Student: One target lysine meets the binder in two ways, through a salt bridge and through nonpolar packing. Where does it sit?

The target is a DUF4384 domain-containing protein: MSLKRAAAQLVLASAALLSLAAHAQSFTAGTYMLQGGSYTIQIERQSDSELVVVEPNKRSVYARKSPGVYTFYNPNTSTLYGIRVIDATTVEAFKPERPDAAPSRLVLMSSGSTGGASAADTDKYEKLAEKYSALIESDPANVQSWVACSGVALKRANSTKAEADAYATQMASMLKQMDAASSPCPEVIAF

The starting design is a 63-residue minibinder: SMLEKLKKFREVLVEMLKSLQKMAAKAKGKEKAILNFDISIAKFNLRRLNRAIKKEEKKEKKK

Folding the sequences together gives this model.
């Protein structure tokens, strides 16, 4: 009785701990976007203990410090940076030395490569997305147009050509239903 | 009014965001990545829309 009960409790506790550790450590390599923004990074898995954050002009190797937590010291800024895995498609960027600072949430947009766009094209479309998003505030009468335009711009920067074109087709249909004779954003939605 | 129109559109975006989140919770692989991207787009636009609404609220208070 007591031996079997103790074994069952250890198995249940071990299974719960393994589930938490697996969730916390599991992430998909790919392109991540700052939630609520247009900034992106690429995250690559180098090993079980290292991931690489790729930005346009640098690669930073983050070393695992605990399950699901990776850190990188940048001597140029004298700053320790952290990546915390939240789930398979979500990570947080944080500063371990600034626990009072709110972390930044980044969400997986595409697995693997950035899809379809060159680095120059990615920058162009991210800037267009910010331009159209700013028009939501300065031209709110056309908010539906600017939401559509900014969404397609983000797709063109950060997904495959096929995925971006399909999204653009949906947005073009919506704009035409609103009686648009021509596209408010022909650089991202042609019609 | 402009404020009413913006608040109504925010309701549409919030409902779309809830639907995307529900679908993403059930999805796997490439489908989940696409849905997470659409969630990020919706949140990106909601942040700006909330600023636009705040701006319109200030205009109505000055009246």
């Amino acid at each position: 009785m007591s031996l079997k009960r103790a074994a069952a409790q250890l198995v249940l506790a071990s299974a719960a701990l393994l589930s938490l550790a697996a969730h916390a450590q599991s992430f998909t390599a790919g392109t991540y976007m700052l939630q609520g923004g247009s900034y992106t990074i690429q995250i690559e898995r180098q090993s079980d203990s290292e991931l690489v954050v790729v930005e346009p002009n640098k690669r930073s190797v983050y070393a695992r410090k605990s399950p699901g937590v990776y850190t990188f010291y940048n001597p140029n800024t004298s700053t320790l940076y952290g990546i915390r895995v939240i789930d398979a498609t979500t990570v947080e960027a944080f500063k371990p030395e600034r626990p009072d600072a709110a972390p930044s949430r980044l969400v997986l947009m595409s697995s693997g490569s950035t899809g379809g766009a060159s680095a120059a094209d990615t920058d162009k479309y991210e800037k267009l997305a910010e331009k159209y998003s700013a028009l939501i505030e300065s031209d709110p009468a056309n908010v539906q147009s600017w939401v559509a335009c900014s969404g397609v711009a983000l797709k063109r920067a950060n997904s495959t050509k096929a995925e971006a074109d399909a999204y653009a087709t949906q947005m073009a249909s919506m704009l035409k239903q609103m009686d648009a004779a021509s596209s408010p954003c022909p650089e991202v939605i042609a019609f | 009014s402009m404020l009413e129109k913006l608040k109504k559109f925010r309701e549409v975006l919030v409902e779309m965001l809830k639907s995307l989140q529900k679908m993403a919770a059930k999805a796997k692989g490439k489908e989940k990545a696409i849905l997470n991207f659409d969630i990020s787009i919706a949140k990106f636009n909601l942040r700006r829309l909330n600023r636009a609404i705040k701006k319109e609220e200030k205009k109505e208070k000055k009246k």

Tutor: That is Lys155, on a target helix, facing Phe37, Asp38 and Ile41 of the binder's second helix. The binder's first helix lies against the target between Pro140 and Val147. All structures and outcomes here are computed predictions, with no measurements behind them.

Student: Does M2F improve the fit with the target?

Tutor: No, predicted binding worsens greatly. On the first helix, Phe2 rests against target Pro140 and Ala141, as methionine does, but binder Lys43 and Ala52 lose their packing. Perhaps the rigid ring shifts the whole binder. The starting design remains the running best.

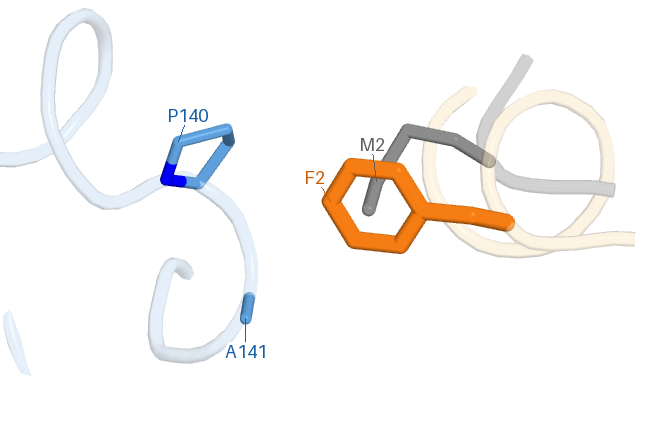
M2F beside target Pro140 and Ala141, with the old side chain gray, the new one orange and target residues blue. The close-ups each come from a single predicted structure, whose polar contacts are dashed; some don't hold up in repeat predictions, and the text doesn't count them.

Student: Is F37L harmful or helpful?

Tutor: Helpful, by prediction. Leu37 keeps the phenylalanine's contacts with target Met33, Lys155 and Asn158, while giving up Met109, Leu154 and Ser159. A smaller nonpolar side chain may settle more easily between the target's strands and helix. This mutant becomes the running best.

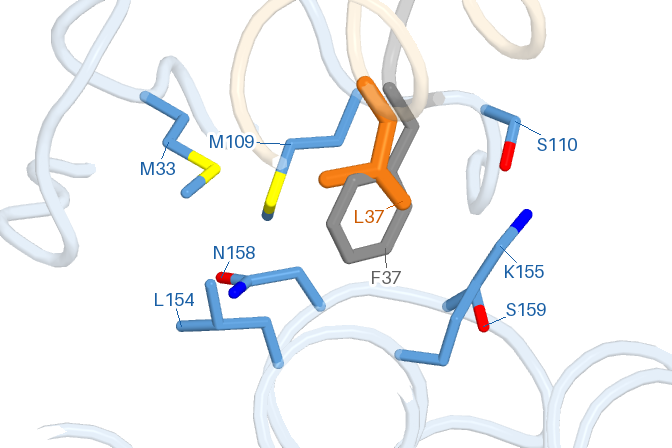
F37L among target Met33, Met109, Leu154, Lys155 and Asn158.

Student: What is the verdict on S40E?

Tutor: Neutral, as modelled. Binder Ser40 only grazes the target around Met33 to Gly36. Glutamate packs against that methionine and hydrogen-bonds to the glycine's backbone, but the cost of partly burying a charge may cancel the gain. Serine stays.

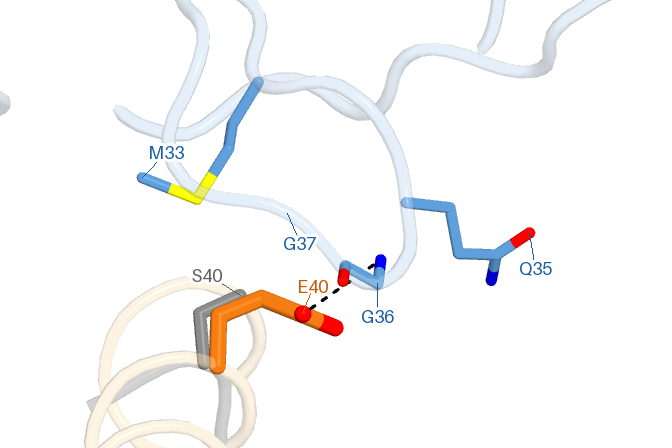
S40E near target Met33 and Gly36, with the old binder laid onto the new pose.

Student: Would K43Q disrupt binding?

Tutor: No, predicted binding looks undisturbed. Binder Lys43 just brushes target Gln35 and Gly36, and glutamine makes no lasting contact, so there seems little to lose. The edit is not kept.

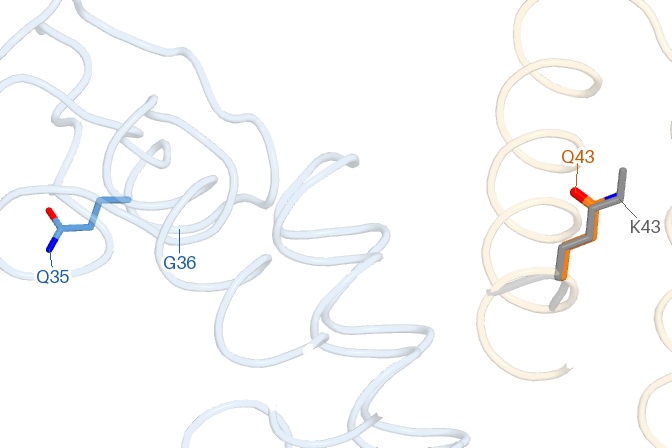
K43Q beside target Gln35 and Gly36.

Student: Do D38Q, F44Y and R51H together make the binder stick better?

Tutor: No, they make predicted binding much worse. Gln38 loses the salt bridge to target Lys155, and His51 loses the one to target Glu137, though it still packs there. Tyr44 gains a hydrogen bond to target Ser133 but leaves Ala129 and Glu130. The lost charge pairs are plausible causes, yet no single edit can be blamed. All three are dropped.

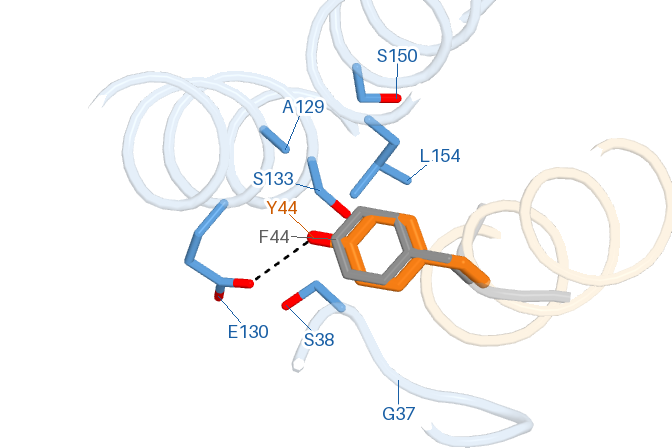
F44Y among target Gly37, Ser38, Ala129, Glu130, Ser133 and Leu154.

Student: Will the target be bound less tightly after N45R?

Tutor: Yes, far less tightly, the prediction says. Binder Asn45 touches target Val147 and hydrogen-bonds to Ser150. Arginine trades that bond for others, to the target's Val147 backbone and Tyr167, while neighbouring binder Phe44 loses some packing. A long, charged side chain probably fits poorly so close to the target helix. The running best stands.

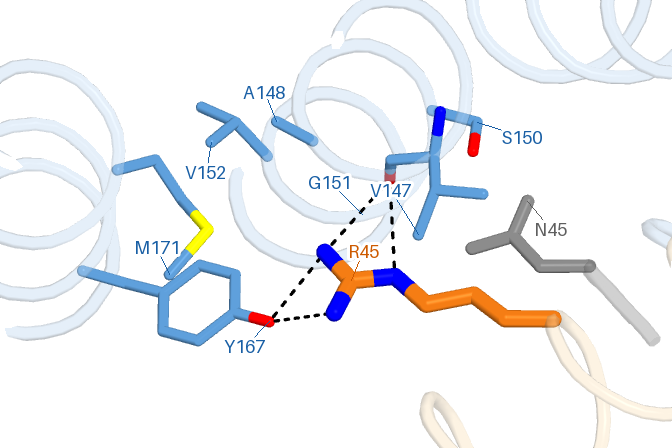
N45R near target Val147, Ser150 and Tyr167.

Student: Do I34H, A52H and K55H improve complementarity?

Tutor: No, computed binding worsens sharply. His34 hydrogen-bonds to target Glu163, which isoleucine hardly reaches. His52 keeps alanine's contact with target Glu137 but swaps Ile136 for Pro140, and His55 loses a faint touch on Glu137. Binder Arg47 also loses its bond to target Gly36. Bulk at position 52 may displace the helix, though that edit is not isolated. None is kept.

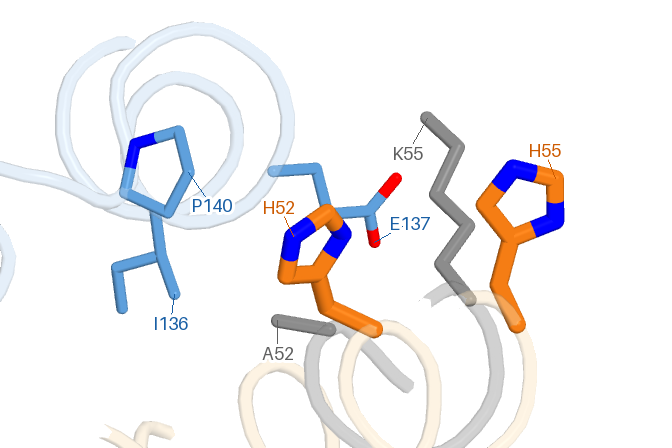
A52H and K55H beside target Ile136, Glu137 and Pro140.

Student: Does L37A harm or help?

Tutor: It is predicted to harm. Binder Leu37 reaches target Met33, Lys155 and Asn158, whereas alanine meets only Met109. With phenylalanine also behind leucine, this hollow appears to prefer an intermediate size. Leucine stays.

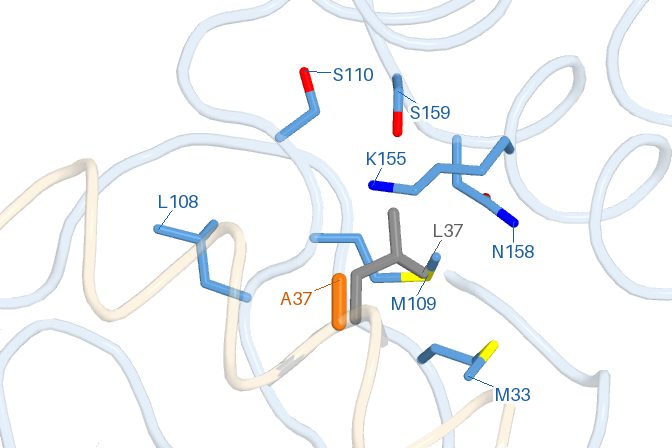
L37A among target Met33, Met109, Lys155 and Asn158.

Student: And the verdict on M16R, F44H and N45H?

Tutor: Beneficial, as computed. His44 exchanges phenylalanine's broad packing for a hydrogen bond to target Ser133. His45 retains asparagine's contact with target Val147 and bond to Ser150, and adds packing on that serine. On the first helix, Arg16 skims target Tyr167, where methionine has no stable contact. Compact polar rings may suit the two serines, but the credit belongs to the trio, which joins F37L in the running best.

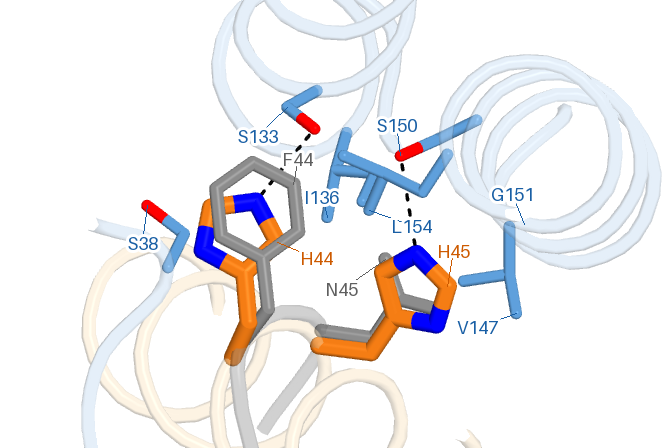
F44H and N45H near target Ser133, Val147, Ser150 and Leu154.

Student: Would F9Y, A33L and K55S disturb binding?

Tutor: No, modelled binding is about the same. Tyr9 covers target Val143, Gln144 and Val147 just as phenylalanine does, suggesting room for the hydroxyl. Binder Leu33 keeps alanine's contact with target Leu108 but loses Met109, and Ser55 gives up only a glancing touch on target Glu137. The edits are not carried forward.

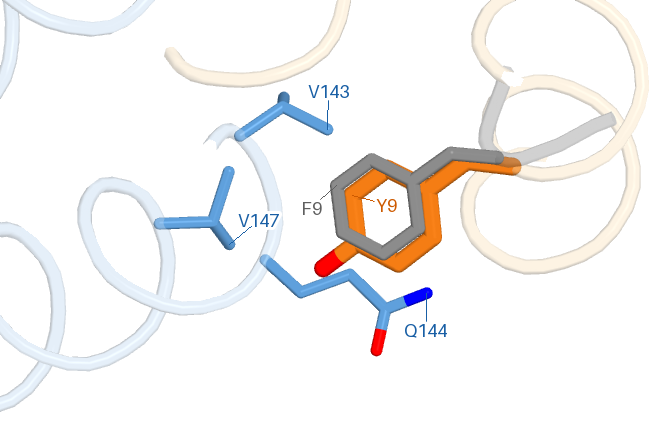
F9Y against target Val143, Gln144 and Val147.

Student: Does the binder hold on better with M2Y, L37G and R51G?

Tutor: No, it is expected to bind far worse. Tyr2 adds hydrogen bonds to the backbone of target Pro140 and Ala141. However, Gly37 all but vacates leucine's hollow, and Gly51 loses the salt bridge to target Glu137. Two glycines could also loosen the second helix, although the effects cannot be separated. This mutant is set aside.

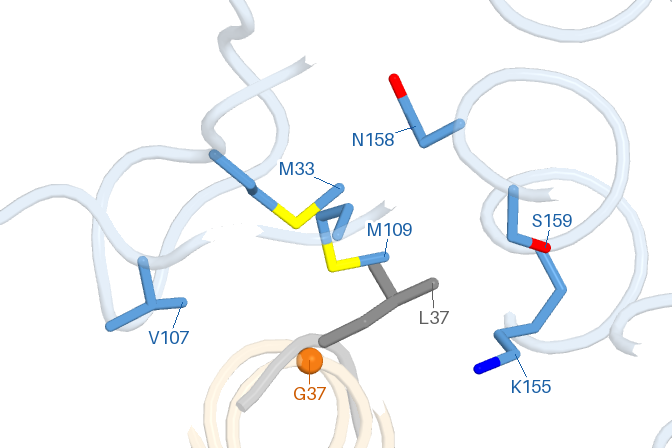
L37G among target Met33, Met109, Lys155 and Asn158.

Student: Will the target be held less tightly after R51H alone?

Tutor: No, about equally tightly, by prediction. His51 still leans on target Glu137 without the salt bridge, perhaps tolerably because binder Arg48 also pairs with that glutamate. This points toward D38Q or F44Y in the earlier triple mutant, though the background has since changed. Arg51 stays.

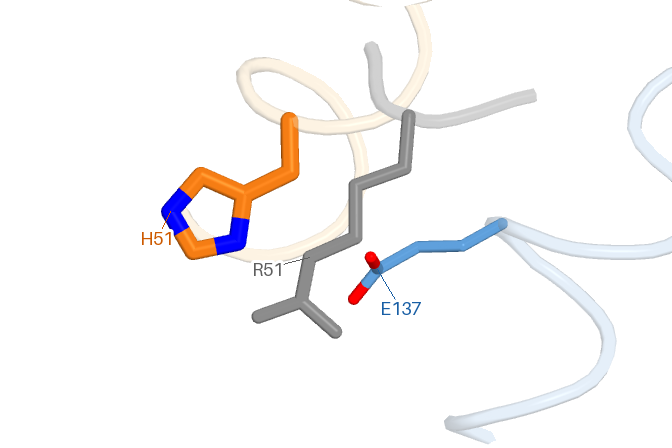
R51H beside target Glu137.

Student: Do F9L, L37M and E56Q improve the interface?

Tutor: No, predicted binding worsens. Leu9 no longer reaches target Val147, Met37 loses target Met33 and Lys155, and Gln56 gives up a marginal contact with target Pro140. The salt bridge from binder Lys30 to target Glu163 also goes. Thinner packing at two sites may be responsible, and the running best is unchanged.

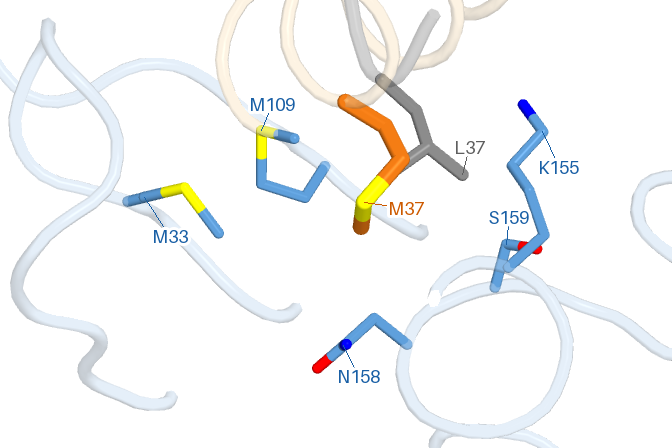
L37M among target Met33, Met109, Lys155 and Asn158.

Student: Is K43R harmful or helpful?

Tutor: Neither, as modelled. Arginine turns lysine's light touch on target Gly36 into packing and keeps the charge, but contact with this loop seems to add little from here. Binder Lys43 stays.

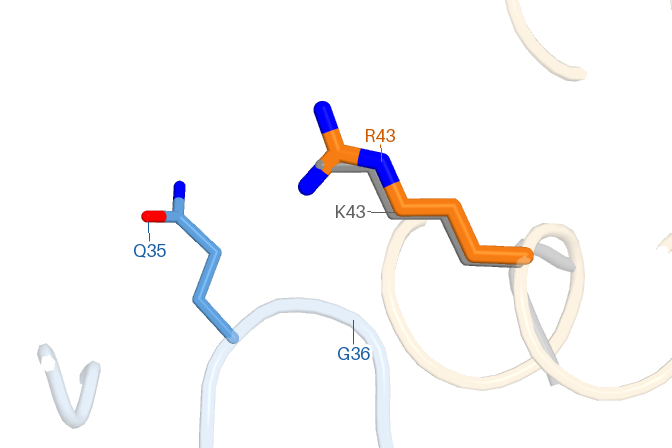
K43R beside target Gln35 and Gly36.

Student: What is the verdict on K43L, H44M and R47K?

Tutor: Neutral, in the prediction. Leu43 settles against target Gln35, Met44 replaces the hydrogen bond to target Ser133 with packing, and Lys47 loses arginine's bond to the backbone of target Gly36. Binder His45 gains a bond to the backbone of target Val147, so gains may offset losses. None is adopted.

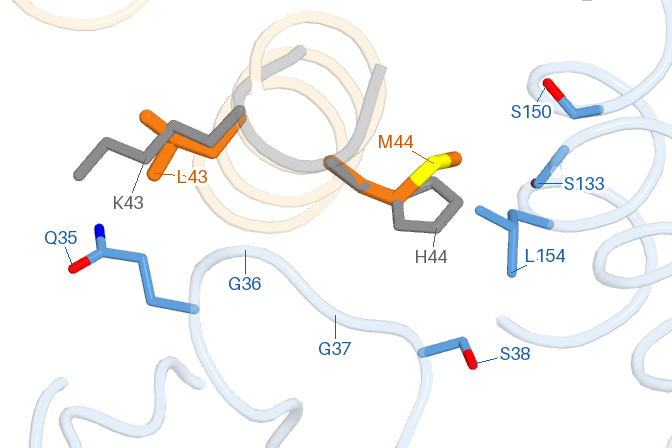
H44M and K43L near target Gln35, Gly36, Ser133 and Leu154.

Student: Which design comes out best overall?

Tutor: The one carrying M16R, F37L, F44H and N45H, which is predicted to bind far better than the start.

Its sequence is: SMLEKLKKFREVLVERLKSLQKMAAKAKGKEKAILNLDISIAKHHLRRLNRAIKKEEKKEKKK

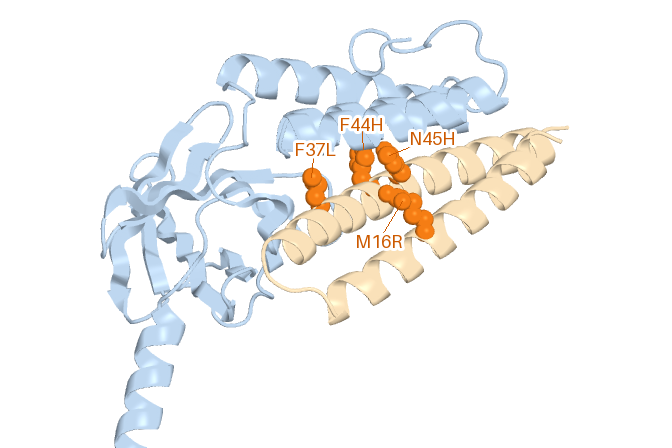
The final complex, with the target pale blue, the binder pale orange and side chains that differ from the start as orange spheres.

Student: What does this target want from a binder?

Tutor: The predictions favor a second helix with a medium-sized nonpolar residue, Leu37, between target Met33, Met109, Lys155 and Asn158. They favor His44 and His45 facing target Ser133 and Ser150, although these arrive together with Arg16, and a mutant with Met44 does about as well. On the first helix, either phenylalanine or tyrosine at position 9 spans target Val143 to Val147.

Binder Asp38 and Ile41 engage target Lys155, and binder Arg48 pairs with target Glu130 and Glu137, though none of the three is varied alone. Binder position 43 is permissive, and position 51 accepts histidine.

The predictions argue against phenylalanine at binder position 2, arginine at 45, and either alanine or phenylalanine at 37. More tentatively, since the evidence comes from combined edits, they discourage glycines in the second helix, bulk at 52 and losing the charge on Asp38.